# Side-chain swaps in a minibinder against a YbaB/EbfC family protein

The target is a YbaB/EbfC family DNA-binding protein from an unclassified Streptomyces.

Target sequence: MSGAEAKGFTSAFGEVLQDELGDMTERLKAQRERLVAAQRELNSRTTTVRSKDRTVSVTVGARGEVRDIRFHTEDYRAMDPARLSRTLVEIVTRAQQQAAKEAYEAFAPLRGAGAEMRRSMEAGTAIGDLLAPLRALTGDPFAGRRDGDGGGDA

Starting binder: MNENVKIAIEFGERLLKEYDNGASVEELEKIMREELEELDKMDEPGIEFLKEVIRLIYLLLKAMGKYVLKMFIEELKA

Here is the predicted structure of the unmutated complex.
């Protein structure tokens, strides 16, 4: 392969890699917007957890906000206040954790999302590592294009 | 561990710490924006993707609560 052919191939290869990074970024933006759009449906979900003896239940929303605490018997009248308080904190905590688990398992975009994101970041680094030497060979055509303000809304 | 993965994990853990310390939504958003500004100073090809990861981590906490973000971070670490 001649030097002119190698330079042409290297420049074209750099363009493919830059497009791949752009595509990964746009797919993630779209996924984030879908999560925002789905937020109302997620926030309508509730999770109810009962105490071990089933005398108390707690209902939380999808973010873990407490919506209801219900006593199913009058046993609380005889409980030590400190023990009752600890019991309620335990039940609320369990309800919040269960609600999060249910959301994470039930909505396909969330299942394995962290592991997939790790792999995508590793792939993006690999692409960037390939691009850096290509820029040195071709006179950095990718420099200077930057989002100067990170001003998207979460 | 991949450097960008480390940045994402550390950001998520910082948000959880500040959330547990009572940070408001406005304070958490400011933390995110400061991180995005620091990333903008880096001249690397994958920075825009990492910035979107940072925005997603913030959204998971804001929209889904701390336990969802904790689960996401555990998967990043795996």
């Amino acid at each position: 392969m001649s030097g002119a052919e190698a330079k042409g191939f290297t420049s074209a290869f750099g363009e493919v890699l830059q497009d791949e990074l752009g595509d990964m970024t746009e797919r993630l933006k779209a996924q984030r917007e879908r999560l925002v759009a789905a937020q109302r449906e997620l926030n309508s979900r509730t999770t109810t957890v009962r105490s071990k003896d089933r005398t108390v239940s707690v209902t939380v929303g999808a973010r873990g906000e407490v919506r209801d605490i219900r006593f199913h018997t009058e046993d609380y009248r005889a409980m030590d206040p400190a023990r009752l308080s600890r019991t309620l904190v335990e039940i609320v905590t369990r309800a919040q954790q269960q609600a999060a688990k249910e959301a994470y398992e039930a909505f396909a975009p969330l299942r394995g999302a962290g592991a997939e994101m790790r792999r995508s970041m590793e792939a993006g680094t690999a692409i960037g590592d390939l691009l850096a030497p290509l820029r040195a060979l071709t006179g950095d055509p990718f420099a200077g294009r930057r989002d100067g303000d990170g001003g998207g809304d979460a | 561990m991949n450097e960008n993965v480390k940045i994402a994990i550390e950001f998520g853990e910082r948000l959880l710490k500040e959330y547990d310390n009572g940070a408001s939504v406005e304070e958490l958003e400011k933390i995110m924006r400061e991180e995005l500004e620091e990333l903008d100073k880096m001249d690397e090809p994958g920075i825009e993707f990492l910035k979107e990861v940072i925005r997603l981590i913030y959204l998971l906490l804001k929209a889904m609560g701390k336990y969802v973000l904790k689960m996401f971070i555990e998967e990043l670490k795996a």

All structures here are predictions, and every binding outcome is computed from them rather than measured.

## Trial 1: F49Q and R55P

Swapping F49Q and R55P into the binder is predicted to be beneficial. In helix 3, F49 lies against target M24, T25, L28, S120 and M121, whereas Q49 meets M121 and I127 and hydrogen-bonds to the T125 backbone. P55 gives up the arginine's contact with target R32. The binder repositions, bringing its E52 and L56 onto target L131, so the gain may reflect the new placement. This becomes the working design.

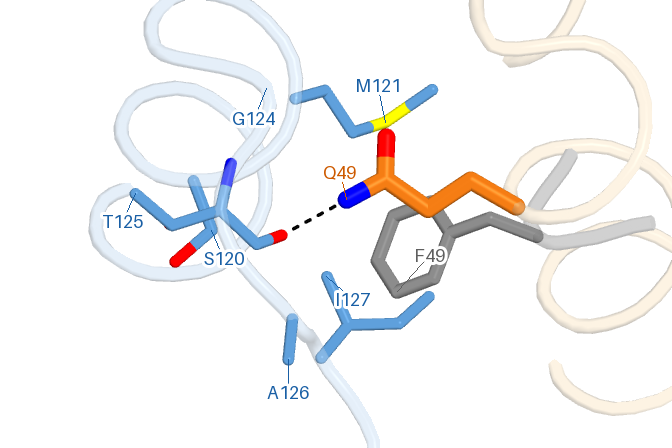
F49Q near target M121, T125 and I127, with the old binder overlaid on the new pose, the old side chain gray, the new one orange and target residues blue. Dashes in these pictures mark polar contacts in a single prediction; only those that persist from model to model count as bonds in the text.

## Trial 2: A63P and L76M

With A63P and L76M, the binder ranks far worse. P63 adds target L137 to the alanine's contact with T138, but proline may strain the end of helix 3. In helix 4, M76 keeps target G114 and M117 and the backbone hydrogen bond to R118, yet no longer rests against R118. Both swaps are dropped.

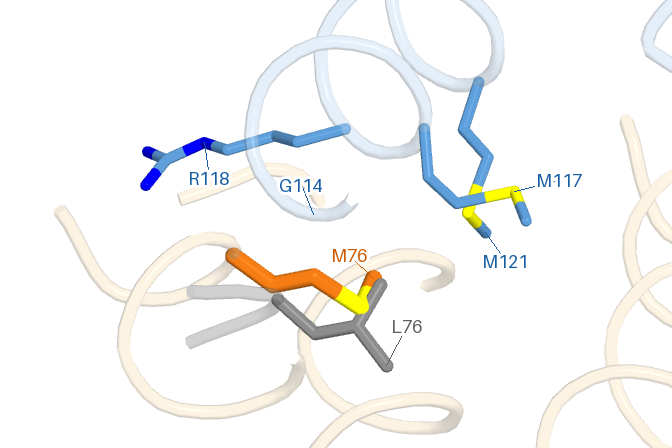
L76M beside target G114, M117 and R118.

## Trial 3: F72L and L76Y

F72L with L76Y gives a much poorer predicted binder. L72 stays by target A113 but exchanges G114 and M117 for Y104. Y76 retains all of the leucine's partners, while binder V68 loses target Y104. These contacts do not clearly account for so large a drop, and the working design stands.

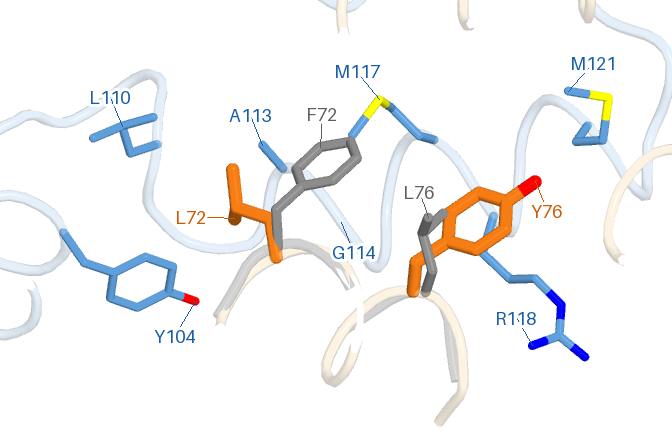
L76Y and F72L among target Y104, A113, G114, M117 and R118.

## Trial 4: Y67W and M71R

The helix 4 swaps Y67W and M71R are predicted to be deleterious. The larger W67 reaches target T93 as well as Q96 and Q97. R71 loses the methionine's contact with target A100 and puts a positive charge beside K101, a plausible source of repulsion. Neither is kept.

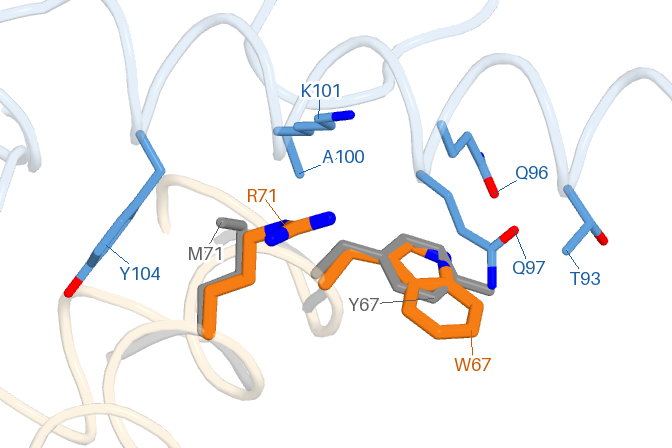
Y67W and M71R facing target T93, Q96, Q97, A100, K101 and Y104.

## Trial 5: Q49L, G65E and E75N

Together, Q49L, G65E and E75N rank far worse and are discarded. The variant cannot be placed reliably, so only the old contacts offer clues. Binder E75 hydrogen-bonds to target Y104 and the backbone of G112, A113 and G114, which the shorter, uncharged asparagine may struggle to match. Leucine cannot make Q49's side-chain hydrogen bond, and the binder loop loses the flexibility of G65.

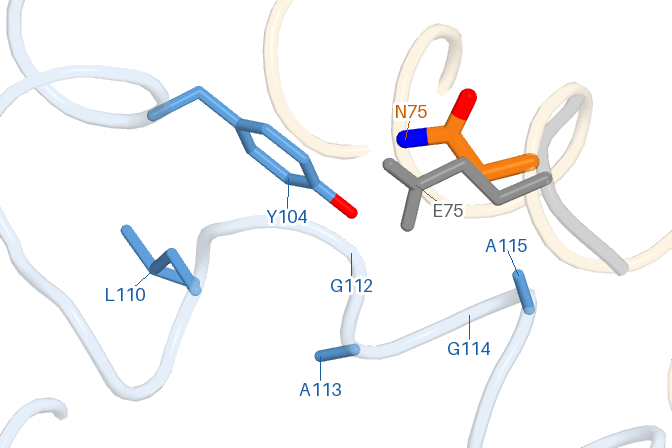
E75N near target Y104 and G112 to A115, with the variant overlaid on the earlier pose.

## Trial 6: L56G, L59W and F72A

The combination of L56G, L59W and F72A is predicted to bind more tightly. Where L59 reaches only target T138, the broad ring of W59 covers L134, R135 and T138. G56 largely withdraws from target L131 and L134, perhaps making room for that ring. A72 trades target A113, G114 and M117 for Y104, and binder Q49 now hydrogen-bonds to the G124 backbone instead of T125. No swap can be credited alone, and all three enter the working design.

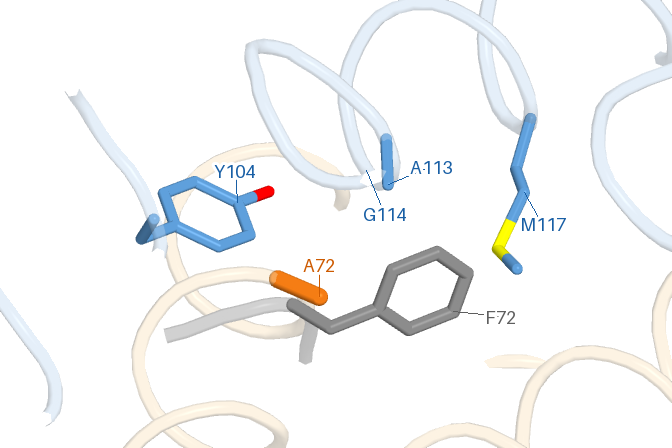
F72A beside target Y104, A113, G114 and M117.

## Trial 7: Q49N and V53D

Q49N and V53D are predicted to be strongly deleterious, and no dependable complex emerges. Binder V53 sits against target M117, M121 and I127, a hydrophobic patch where burying aspartate's charge would probably be costly. N49 may also be too short to reach the target G124 backbone. The working design is unchanged.

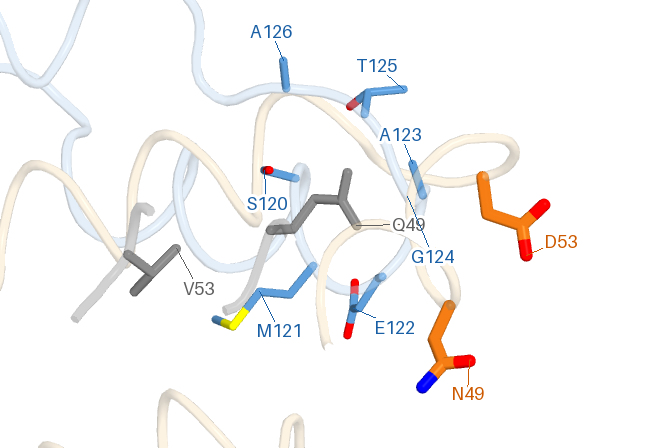
Q49N and V53D near target S120, M121, G124 and T125, with the variant overlaid on the earlier pose.

## Trial 8: Q49A and L76A

Trimming the binder with Q49A and L76A weakens predicted binding. A49 stays near target G124 and T125 but loses S120, M121 and the hydrogen bond. A76 keeps target G114 and its backbone bond to R118, without the leucine's packing against M117 and R118. Lost coverage at either site could explain the result, and both swaps are set aside.

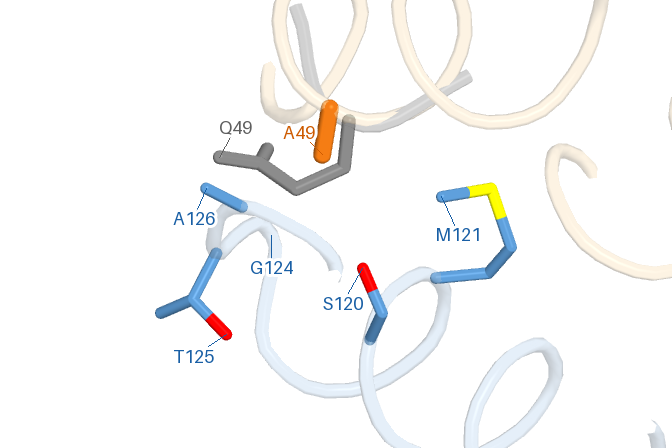
Q49A beside target S120, M121, G124 and T125.

## Trial 9: M64H and E75D

The binder ranks worse with M64H and E75D. At the end of helix 3, the more polar H64 keeps target L110 but exchanges L42 and R63 for F107. D75 still hydrogen-bonds to target Y104, but loses the glutamate's bonds to the G114 and A115 backbone. Since the charge is preserved, this suggests that reach matters at 75. Neither swap carries forward.

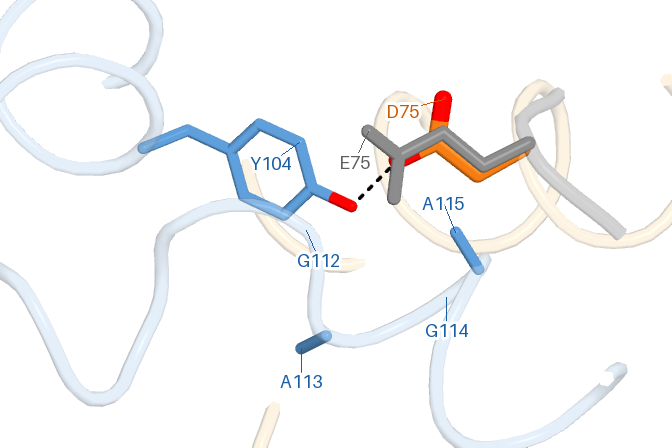
D75, from the E75D swap, facing target Y104, G114 and A115.

## Trial 10: A72V and A78G

A72V plus A78G makes a poorer predicted binder. Although larger than alanine, V72 only grazes target Y104, G114 and M117. Binder V68 also loses Y104, and I57 loses M117, so the branched valine may disturb the local fit. The terminal residue 78 hardly engages target R118 in either form. The working design keeps both alanines.

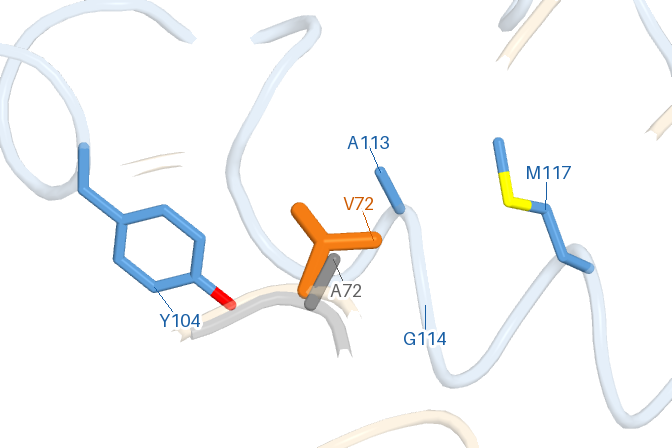
A72V near target Y104, G114 and M117.

## Trial 11: M64F and Y67E

Predicted binding is weaker after M64F and Y67E. F64 meets target F107 and L110 but leaves L42 and R63, as the histidine did, hinting that a ring fits here less well than flexible methionine. E67 keeps target Q96 and Q97 and adds A100, though without tyrosine's flat surface. Both are dropped.

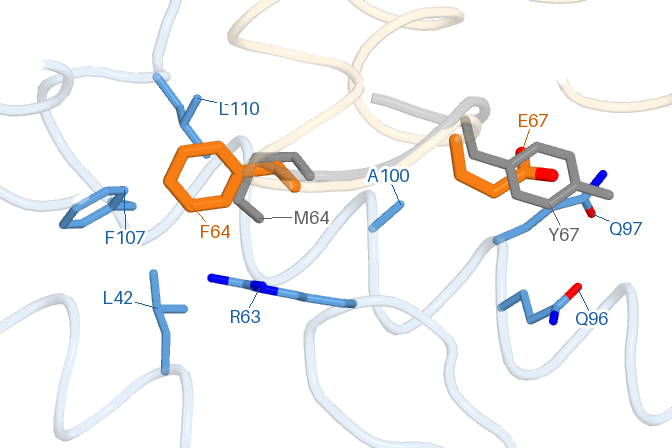
M64F and Y67E among target L42, R63, Q96, Q97, F107 and L110.

## Trial 12: Q49S, A63D and A72F

This set of swaps, Q49S, A63D and A72F, ranks far worse. S49 touches target M121 and hydrogen-bonds to the T125 backbone, but loses S120 and G124. D63 forms a backbone hydrogen bond to target R63, while bringing charge to a spot near the hydrophobic L137. F72 leaves target Y104 for its former partners, A113, G114 and M117. The cause cannot be separated out, and none is kept.

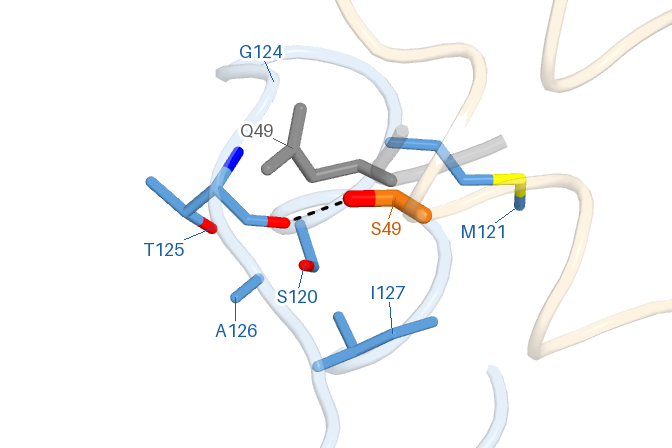
Q49S beside target S120, M121, G124 and T125.

## Trial 13: L50M and E75L

L50M and E75L yield a far poorer predicted binder, whose position on the target is uncertain. Binder L50 only skims target M121. E75 is the likelier loss, since leucine has no side-chain oxygen to accept hydrogen bonds from target Y104 or the G114 and A115 backbone. The working design stays as it is.

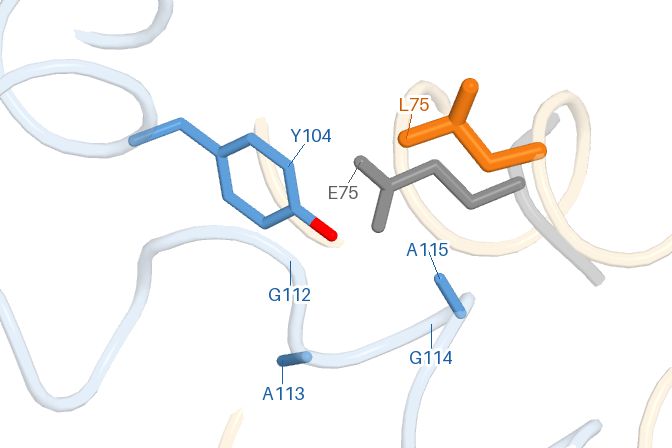
E75L near target Y104, G114 and A115, with the variant overlaid on the earlier pose.

## Trial 14: M64Y and Y67L

Introducing M64Y and Y67L is predicted to weaken binding greatly. Y64 spreads across target Q39, L42, F107 and L110 but loses R63, while L67 exchanges target Q97 for A100. The binder settles differently, and its W59 loses target R135. The bulky ring at 64 may gain local contact at the expense of the wider fit. Both swaps are discarded.

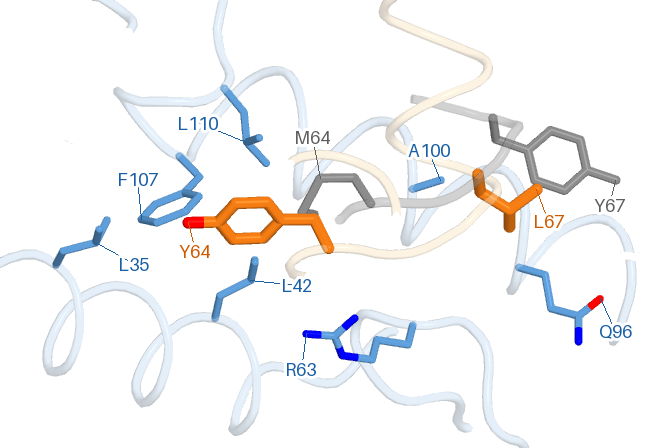
M64Y and Y67L among target L42, R63, Q96, A100, F107 and L110.

## Trial 15: I57L and L76R

With I57L and L76R, the design ranks far worse and has no trustworthy bound arrangement. Binder I57 and L76 both lie against target M117 in the working design. Arginine at 76 would put a positive charge beside that methionine and R118, which seems more disruptive than the modest reshaping at 57. Neither is retained.

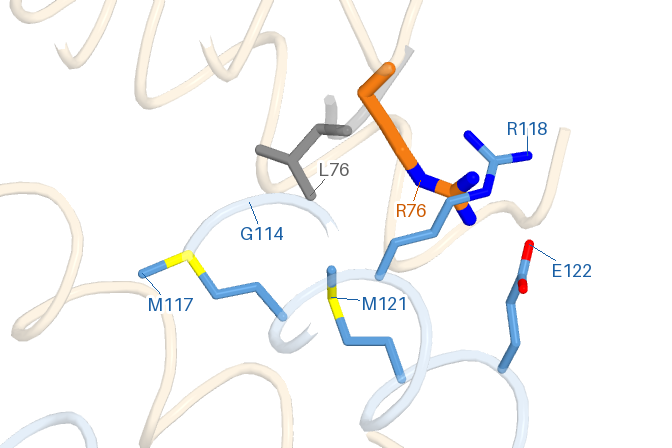
L76R near target G114, M117 and R118, with the variant overlaid on the earlier pose.

## Trial 16: Q49E and M71I

Q49E paired with M71I gives a better predicted binder. E49 keeps target S120, M121, G124 and T125 without the glutamine's hydrogen bond to G124, so length and polarity may matter more than that bond. I71 adds target A100 to K101 and Y104, plausibly a snugger hydrophobic fit. Binder P55 and A63 also gain target L131 and L134, respectively. Both swaps join the working design.

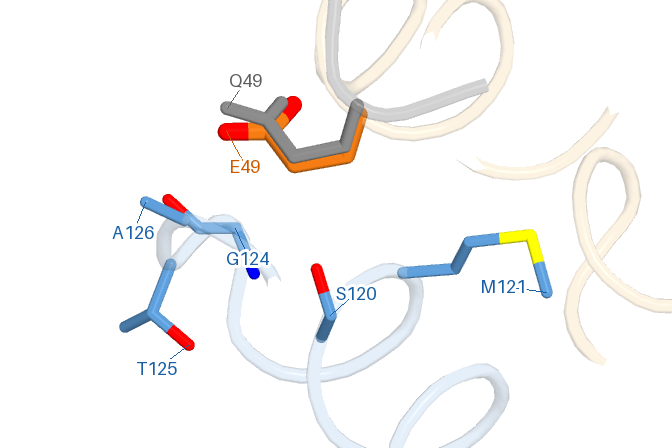
Q49E beside target S120, M121, G124 and T125.

## Trial 17: A63G, A72G and E75Q

A63G, A72G and E75Q are together predicted to be deleterious. G63 makes a backbone hydrogen bond to target R63 but loses L134 and L137, and G72 scarcely reaches target Y104. Q75 preserves the glutamate's hydrogen bonds and adds the target A113 backbone. The cost may lie in the missing methyl groups, more flexible helices or the lost charge. All three are dropped.

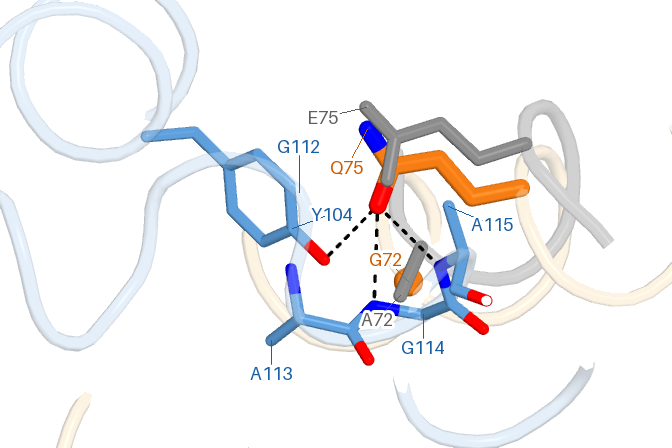
E75Q and A72G near target Y104 and G112 to A115.

## Trial 18: Y67N and V68L

The binder carrying Y67N and V68L ranks worse. The smaller N67 keeps target Q97 but loses Q96. L68 stays on target Y104 while exchanging A100 for L110. A looser hold on the target helix bearing Q96 and A100 may be responsible, and the working design is unchanged.

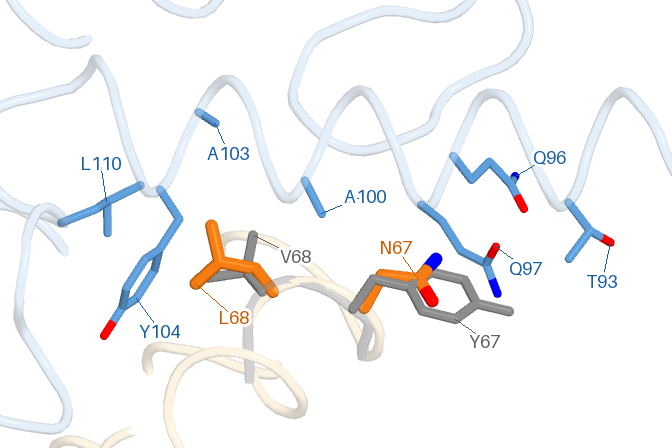
V68L and Y67N facing target Q96, Q97, A100, Y104 and L110.

## The final design

The best design comes from trial 16. It differs from the start by F49E, R55P, L56G, L59W, M71I and F72A, ranks far better, and has a confidently predicted interface.

Final binder: MNENVKIAIEFGERLLKEYDNGASVEELEKIMREELEELDKMDEPGIEELKEVIPGIYWLLKAMGKYVLKIAIEELKA

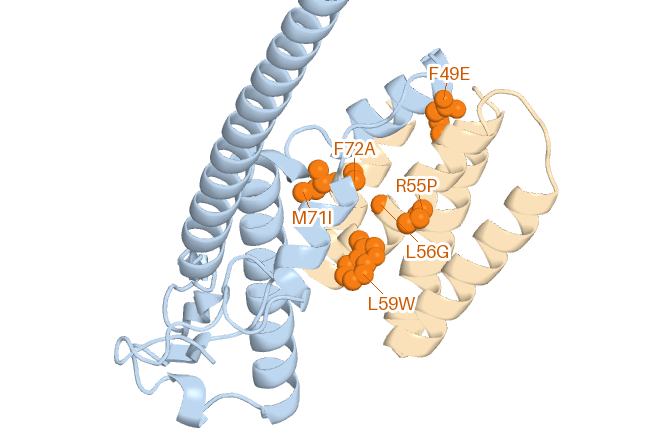
The whole final complex, with the target pale blue, the binder pale orange and side chains that differ from the start as orange spheres.

## What this target wants

The predictions favor an interface carried by binder helices 3 and 4. Every trial combines swaps, so preferences at single positions remain inferences.

On helix 3, they favor glutamine or glutamate at 49, long enough to span target S120 to T125, and hydrophobic V53 and I57 against target M117. W59, accompanied by G56, covers target L131, L134, R135 and T138. A small alanine at 63 suits target L134 and L137, and flexible M64 fits among target L42, R63 and L110.

On helix 4, they favor Y67 against target Q96 and Q97, with compact V68, I71 and A72 around target Y104. E75 has the length and acceptor atoms to bond with both Y104 and the target backbone at G114 and A115, while L76 covers target M117 and R118. Every variant replacing Y67, E75 or L76 ranks worse.

The predictions argue against short side chains at 49, charge at 53, rings at 64, and arginine facing target K101 or R118. Extra contact alone is a poor guide, as several larger side chains reach more of the target in designs predicted to bind more weakly.